Researcher: What surface of the target does this nanobody cover?

Modeller: It covers a short loop and the neighbouring helices of ribosomal RNA small subunit methyltransferase B from Enterobacterales. The patch mixes exposed backbone, hydrophobic side chains and charged groups.

Researcher: The target sequence is: MKNNYNLRSIAAQTIGQVLDQGQSLSTLLPALNNKISDKDRALLQELCFGTLRVLPQLEWCIQQLMAKPMVGKQRTLHYLLMVGMYQLLYTRIPAHAAWRKRSMARWR

The starting nanobody is: QVQLVESGGGLVRTGGSLRLSCAASGSISSDNIMKWYRQAPGLQREWIATILSSGSVRYASSVEGRFTGSRENEETVYLYLNNLEPEDTAVYYCEVQDLRTLRDYWGQGTQVTVSS

Predicted structure:
Amino acid sequence: MKNNYNLRSIAAQTIGQVLDQGQSLSTLLPALNNKISDKDRALLQELCFGTLRVLPQLEWCIQQLMAKPMVGKQRTLHYLLMVGMYQLLYTRIPAHAAWRKRSMARWR
Amino acid sequence: QVQLVESGGGLVRTGGSLRLSCAASGSISSDNIMKWYRQAPGLQREWIATILSSGSVRYASSVEGRFTGSRENEETVYLYLNNLEPEDTAVYYCEVQDLRTLRDYWGQGTQVTVSS
Repeated sequence: MKNNYNLRSIAAQTIGQVLDQGQSLSTLLPALNNKISDKDRALLQELCFGTLRVLPQLEWCIQQLMAKPMVGKQRTLHYLLMVGMYQLLYTRIPAHAAWRKRSMARWR
Repeated sequence: QVQLVESGGGLVRTGGSLRLSCAASGSISSDNIMKWYRQAPGLQREWIATILSSGSVRYASSVEGRFTGSRENEETVYLYLNNLEPEDTAVYYCEVQDLRTLRDYWGQGTQVTVSS
């Protein structure tokens, strides 16, 4: 039986803790190692680091789609959208590009 | 090695304003997040604001509308403290989280004292 968790939701929650609650990835990611599979750890790191690196671009895109910003309890949903957009815009480019080989080696 | 220096603290009356600054020295990535915290004596450190590399800012609800963060460049941020109350008295700290190295650096803090 697989464990039932949503990695994008975990990434969104982690990003919110970094941005809104005074946490850091260097603390949060190791604490999650016992709660997710080994193969998913690399993907979680990619989702968190990648989304944070291009956050301004993702924020701009969401602002073009929304009449007003999500606040309060909706902040986790906002970050979930950002993670989803990150994957759509930055990880749906052809597989096995040169930088993908380098990135996959670091994540394995 | 990165060092952070906060400045701009001081004594101010209720309703007053201050500008805090935080400057990093050394080699930090342009991919960084800079944060403001405060700690009153005997209390846990409180997160105040997160300043993204773009200059966009997130605020704790306790200070939203009164405090304004801004980023001058990759190494320097400000925190404008307005409409100060005695409850805002604390040591204010800056932190940088380097997203490329995953290293966090802290400043020594600057004292803000708000008198009635």

How is each trial judged?

Modeller: Each is compared with the template, the best design so far. All structures and outcomes are computed predictions, with nothing measured at the bench. Numbering runs sequentially along each chain and follows no antibody scheme.

Researcher: What happens with D31V+R100E, in CDR1 and CDR3?

Modeller: Computed binding goes up, and the pair enters the template. Binder Asp31 only grazes target Arg53, whereas Val31 packs against it. Binder Arg100 has no stable partner, while Glu100 forms a salt bridge with that same arginine. Its hydrocarbon stem and positive tip plausibly each gain a suitable neighbour, though neither substitution can be credited alone.

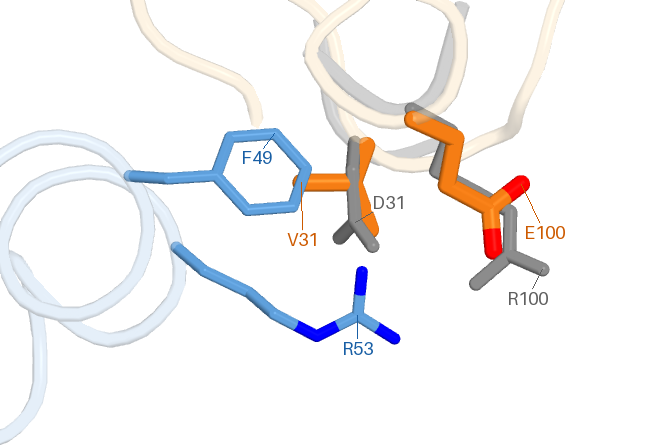
D31V+R100E near target Phe49 and Arg53, with old side chains in gray, new ones in orange and target residues in blue. Here and below, any dashes link polar atoms that lie close in one sampled model; some don't hold up in repeat predictions, and the text doesn't count them.

Researcher: How about T50V+D104F?

Modeller: It ranks far worse. In the template, binder Thr50 rests on target Leu19 and hydrogen-bonds to its backbone, while binder Asp104 hydrogen-bonds to target Ser24 and Ser26. Neither new side chain can make such bonds, which may explain the loss. The variant has no reliable placement on the target, so its contacts are unknown.

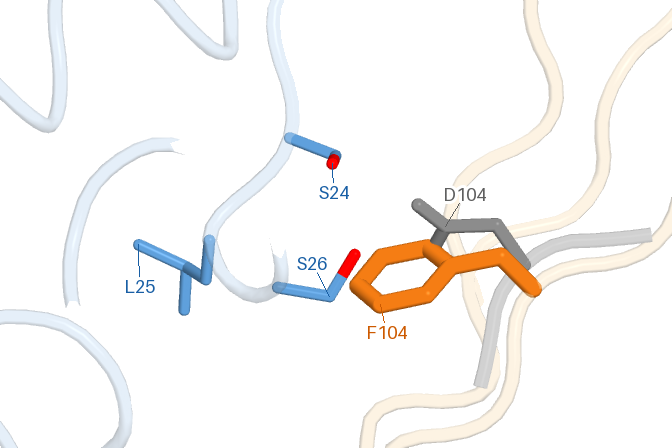
D104F near target Ser24, Leu25 and Ser26, with the variant overlaid on the earlier pose.

Researcher: What does S54P do in CDR2?

Modeller: The design ranks better, so Pro54 is carried forward. Binder Ser54 lies against target Pro56, while the proline has no consistent contact here. Elsewhere, binder Arg58 gains packing on target Leu19. Proline restricts the backbone and may steady a useful loop shape, but the contacts alone don't establish that.

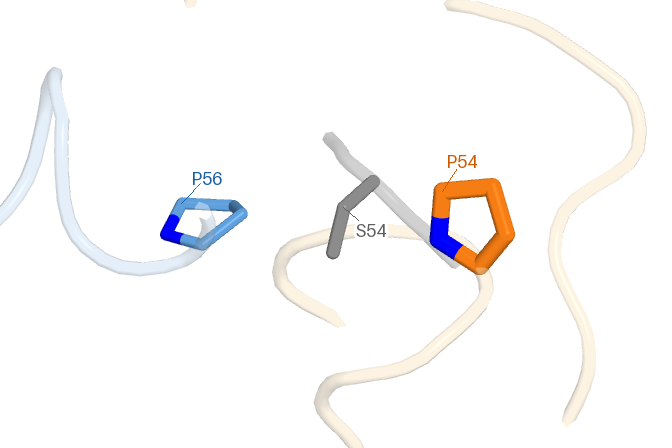
S54P beside target Pro56.

Researcher: And K35L+T50S+S53T+D104I?

Modeller: Computed binding goes down sharply, and no dependable pose emerges. Binder Lys35 normally hydrogen-bonds to the backbone of target Val18 and Gln23, which a leucine side chain cannot do. Binder Ile104 likewise cannot replace the aspartate's bonds to the target serines. Binder Ser50 retains a hydroxyl, and the original Ser53 only brushes target Pro56. The lost polar groups are therefore the likelier causes, though this trial cannot separate them.

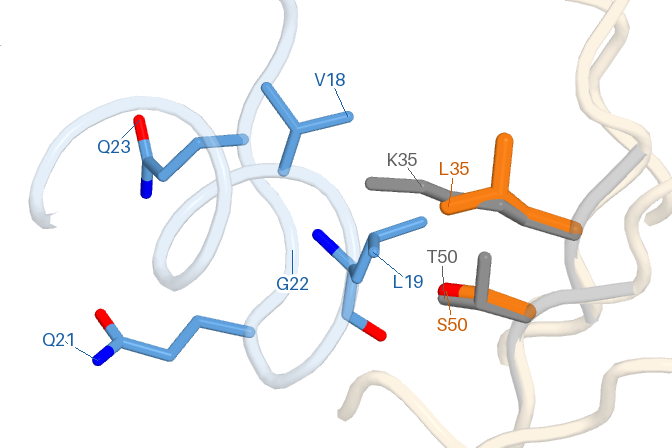
K35L+T50S near target Val18, Leu19 and Gln23, with the variant overlaid on the earlier pose.

Researcher: What about K35Y alone?

Modeller: That ranks far worse. Binder Tyr35 keeps the bonds to the backbone of target Val18 and Gln23 and adds packing on Gly22. However, CDR3 contacts shift: binder Gln97 moves its backbone bond from target Gln23 to Leu25, binder Leu99 gains a backbone bond to target Arg53, and binder Leu102 leaves target Leu25. Lysine's slim shape and positive charge probably suit this stretch of backbone better than a bulky ring.

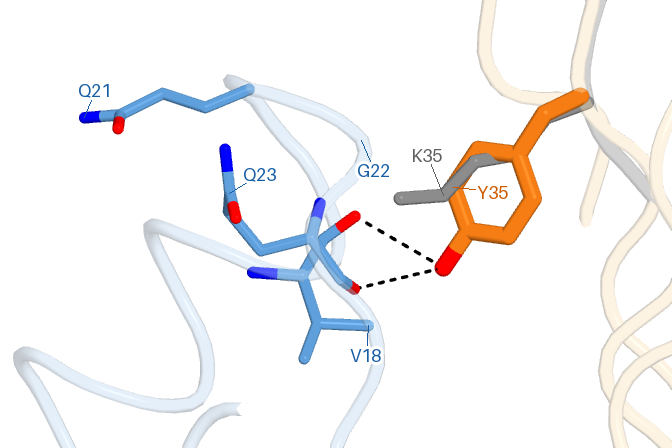
K35Y with target Val18, Gln21, Gly22 and Gln23.

Researcher: How does I33N fare in CDR1?

Modeller: Computed binding drops steeply. Binder Ile33 sits against target Leu52, whereas Asn33 meets target Leu19. Binder Asn32 gains bonds to the backbone of target Leu52 and Arg53, but binder Val31, Tyr37 and Gln97 all lose packing. A polar amide seems poorly suited to these leucines, and the new bonds do not compensate.

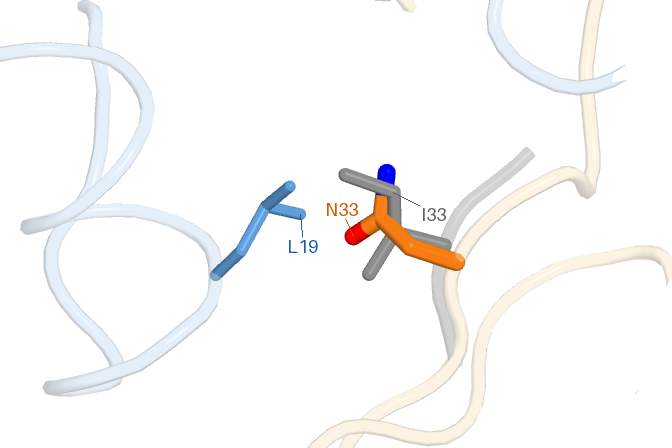
I33N beside target Leu19, with the old binder overlaid on the new pose.

Researcher: What comes of R58Y in CDR2?

Modeller: The ranking is essentially unchanged, and the template stays. Binder Arg58 forms salt bridges with target Asp20 and Glu59 and a hydrogen bond to Tyr79, but sits near the target's positive Arg75. Tyrosine retains packing on target Leu19, leans on Tyr79 and hydrogen-bonds to Glu59. Added packing and relief from repulsion may offset the lost salt bridges.

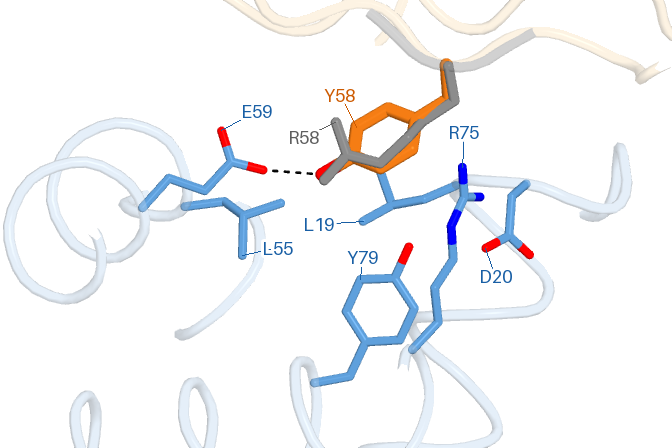
R58Y among target Leu19, Asp20, Glu59, Arg75 and Tyr79.

Researcher: And L99I in CDR3?

Modeller: Computed binding holds level, so the template keeps its leucine. Both side chains pack against target Leu52, which apparently accepts either branching pattern in a hydrophobic partner of this size.

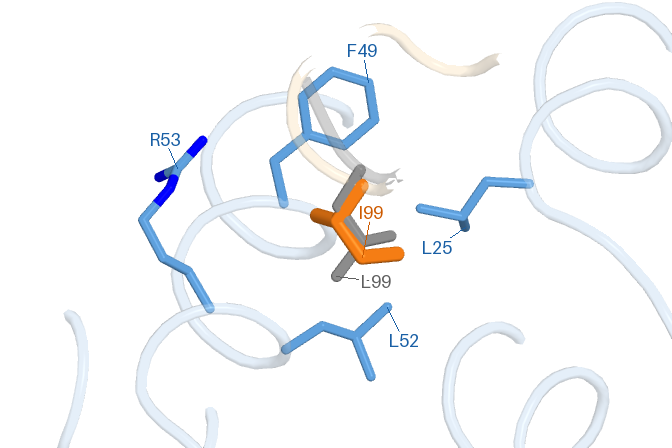
L99I near target Leu25, Phe49, Leu52 and Arg53.

Researcher: What does G55T do?

Modeller: It ranks about the same and is set aside. Binder Gly55, in CDR2, skims target Glu59, and threonine skims both Pro56 and Glu59. There seems to be room for a side chain but little for it to grip.

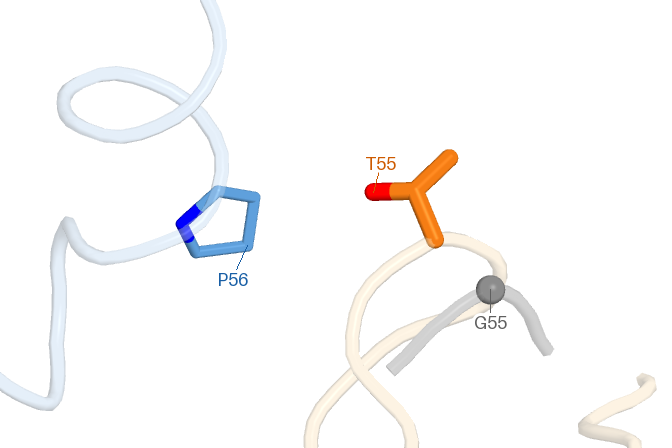
G55T beside target Pro56.

Researcher: How does L102D compare?

Modeller: Computed binding hardly moves, and the leucine stays. In CDR3, binder Leu102 contacts target Leu25 and Phe49, while aspartate contacts target Ser26 and Phe49. This position may be exposed enough for a charge to remain in water.

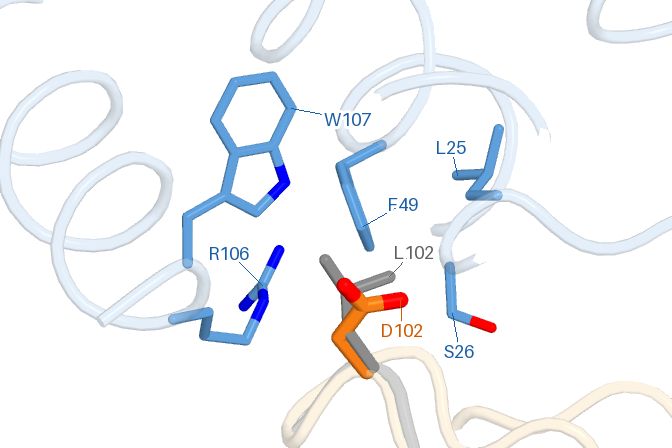
L102D near target Leu25, Ser26 and Phe49, with the old binder overlaid on the new pose.

Researcher: What about D104Y?

Modeller: The variant ranks far worse and cannot be placed with confidence. This trial isolates binder Asp104, which hydrogen-bonds to target Ser24 and Ser26. A compact carboxylate can accept bonds from both hydroxyls, an arrangement tyrosine probably cannot reproduce. That also fits the earlier losses involving phenylalanine and isoleucine here.

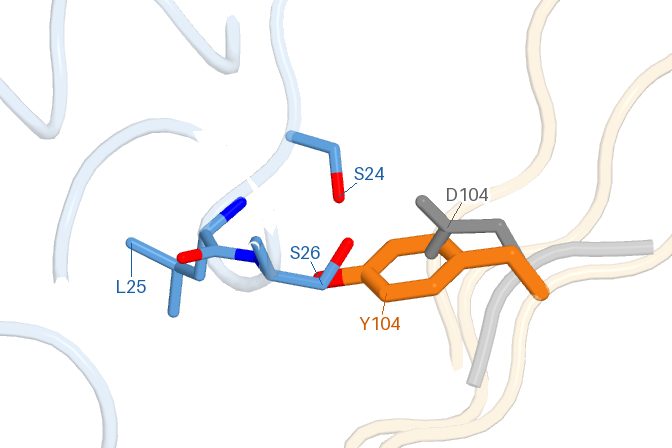
D104Y near target Ser24, Leu25 and Ser26, with the variant overlaid on the earlier pose.

Researcher: What happens with I33K+L52I+R58S+E100R?

Modeller: Computed binding goes down a long way, and the nanobody adopts a different pose. Binder residue 33 leaves target Leu52 for Leu88 and Leu89, and binder residue 52 leaves target Leu55 for Leu89 and Tyr90. Binder Ser58 holds none of the arginine's contacts, and binder Arg100 lies on target Leu65, with the bridge to Arg53 gone. New positive charges near target Leu52 and Arg53 may disfavor the original pose, but no single cause is isolated.

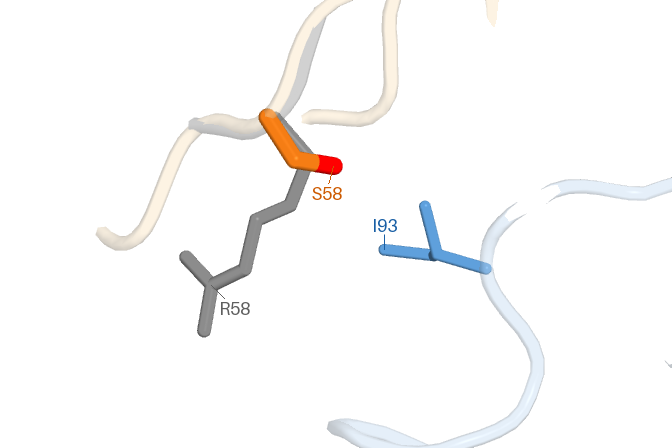
R58S with target Ile93, the old binder overlaid on the new pose.

Researcher: And L99D+E100D?

Modeller: This pair ranks far worse. Binder Asp100 preserves the salt bridge to target Arg53, but binder Asp99 abandons target Leu52, instead packing on Arg53 and making a backbone hydrogen bond with it. Among other shifts, binder Val31, Tyr37 and Gln97 lose contacts. The resemblance to I33N suggests that target Leu52 prefers hydrophobic neighbours, although shortening binder residue 100 could also contribute.

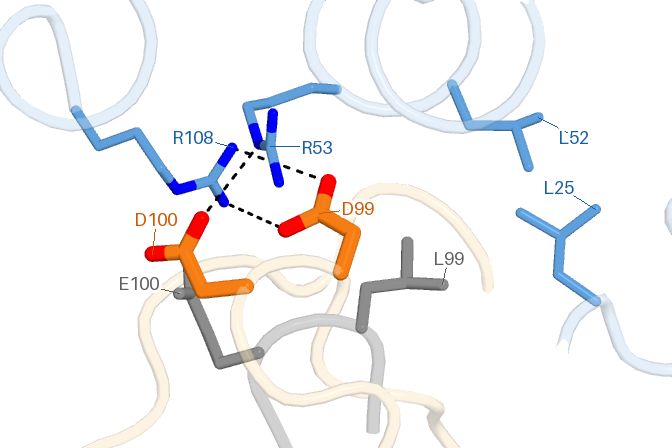
L99D+E100D near target Leu25, Leu52 and Arg53.

Researcher: How does R58E+L99I fare?

Modeller: Computed binding goes down. Binder Ile99 maintains the packing on target Leu52. Binder Glu58 gains a salt bridge to target Arg75, but gives up those to Asp20 and Glu59 and brings negative charge close to Asp20. Since L99I alone is neutral, the charge reversal is the likely cause. Uncharged tyrosine is tolerated here, which points toward repulsion as part of the cost.

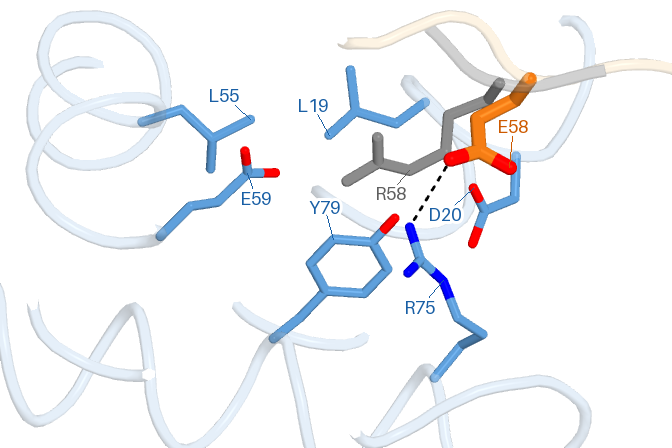
R58E among target Leu19, Asp20, Glu59 and Arg75.

Researcher: What about G55T+V57I+R58Y+L99I?

Modeller: It ranks better, and all four substitutions join the template. Binder Tyr58 packs against target Leu19 and Arg75 and hydrogen-bonds to Glu59, replacing arginine's mix of attraction and repulsion. Binder Thr55 only grazes target Pro56 and Glu59, binder residue 57 has no lasting contact before or after, and binder Ile99 still meets target Leu52. Three of these substitutions are neutral singly and V57I has no trial of its own, so the gain could come from V57I or from the combination.

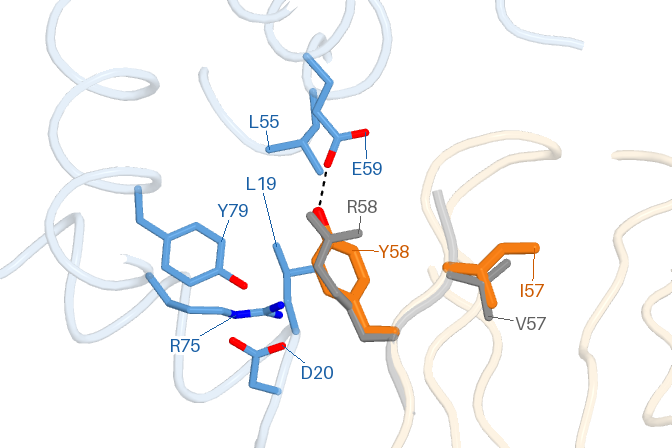
V57I+R58Y near target Leu19, Glu59 and Arg75, with the old binder overlaid on the new pose.

Researcher: What does T50H+Y58Q do?

Modeller: Computed binding falls heavily, leaving no trustworthy pose. Histidine may be too large where binder Thr50 bonds to the backbone of target Leu19, and glutamine lacks the ring that binder Tyr58 sets against target Leu19 and Arg75. Either or both could be responsible.

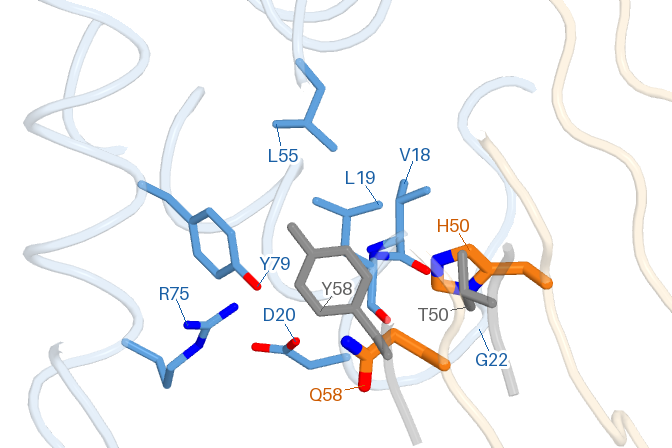
T50H+Y58Q near target Leu19, Asp20, Arg75 and Tyr79.

Researcher: And L52I by itself?

Modeller: The ranking stays about even, so it is not adopted. In CDR2, binder Leu52 touches target Leu55, while isoleucine also reaches target Leu19 and Pro56. Meanwhile, binder Ile99 loses its contact with target Leu52, so the gains and losses may cancel.

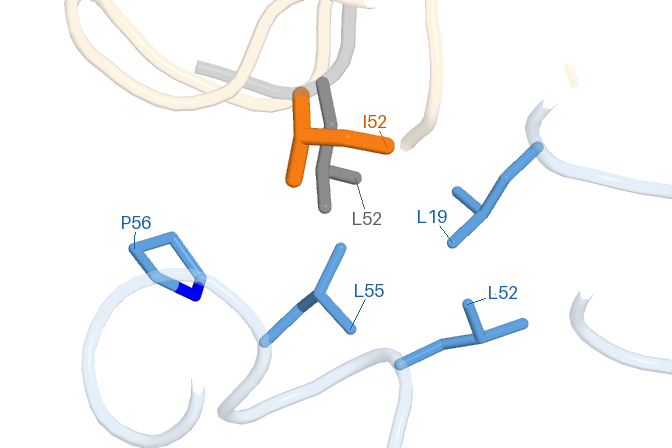
Binder L52I among target Leu19, Leu52, Leu55 and Pro56.

Researcher: How does V31F+I33L+T55R+I57T compare?

Modeller: Computed binding is much the same, and the template stands. Binder Phe31 retains valine's contact with target Arg53 and adds target Leu52, which binder Leu33 and Ile99 no longer cover. Binder Ile99 picks up target Leu25, binder Tyr58 picks up target Leu55, and binder Arg55 and Thr57 have no regular partners. The phenyl ring may supply the hydrophobic cover that its neighbours give up.

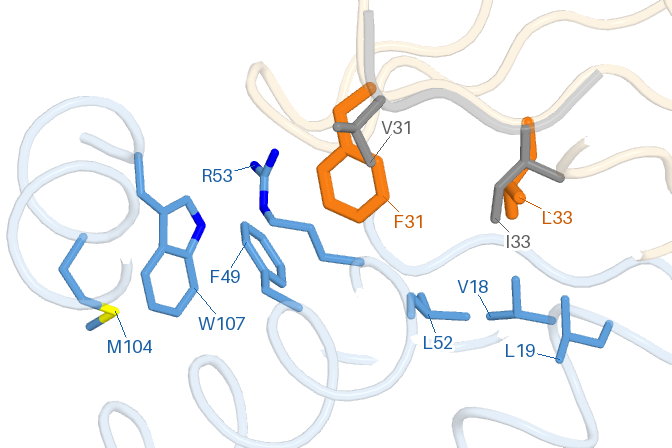
V31F+I33L near target Val18, Leu19, Leu52 and Arg53.

Researcher: Which design ranks best overall?

Modeller: The one carrying D31V+S54P+G55T+V57I+R58Y+L99I+R100E, which ranks far better than the start and has a confidently predicted interface. Its sequence is: QVQLVESGGGLVRTGGSLRLSCAASGSISSVNIMKWYRQAPGLQREWIATILSPTSIYYASSVEGRFTGSRENEETVYLYLNNLEPEDTAVYYCEVQDIETLRDYWGQGTQVTVSS

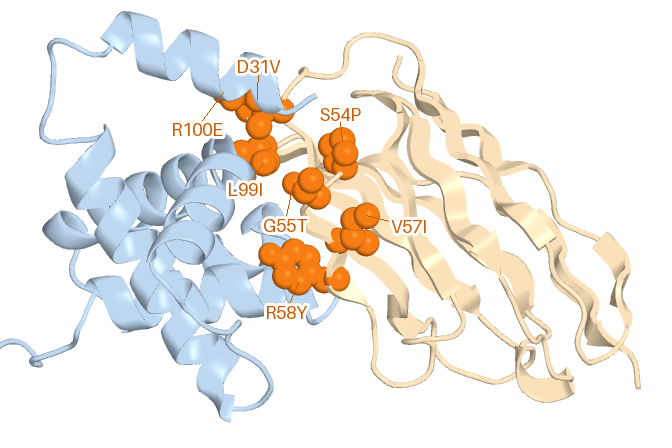
The whole final complex, with the target in pale blue, the binder in pale orange and side chains that differ from the start as orange spheres.

Researcher: What does this target want from a binder?

Modeller: Around the target loop, the predictions favor precise polar partners: binder Lys35 for the backbone of target Val18 and Gln23, and binder Asp104 for target Ser24 and Ser26. Binder Thr50 also looks worth keeping, though it never changes alone. Binder Tyr37, Trp47 and Gln97 contact this region too, but are never varied.

Along the helices, they favor hydrophobic residues at binder positions 33 and 99 near target Leu52, and binder Val31 together with Glu100 at target Arg53. In CDR2 they favor Pro54, with tyrosine or arginine at 58. Binder positions 55 and 102 are more forgiving, and 52 accepts isoleucine.

They disfavor bulky or hydrophobic replacements at binder positions 35 and 104, polar side chains at 33 and probably 99, and probably negative charge at 58. Even a substitution that preserves its own hydrogen bonds can lower predicted binding, so the neighbouring contacts need checking too.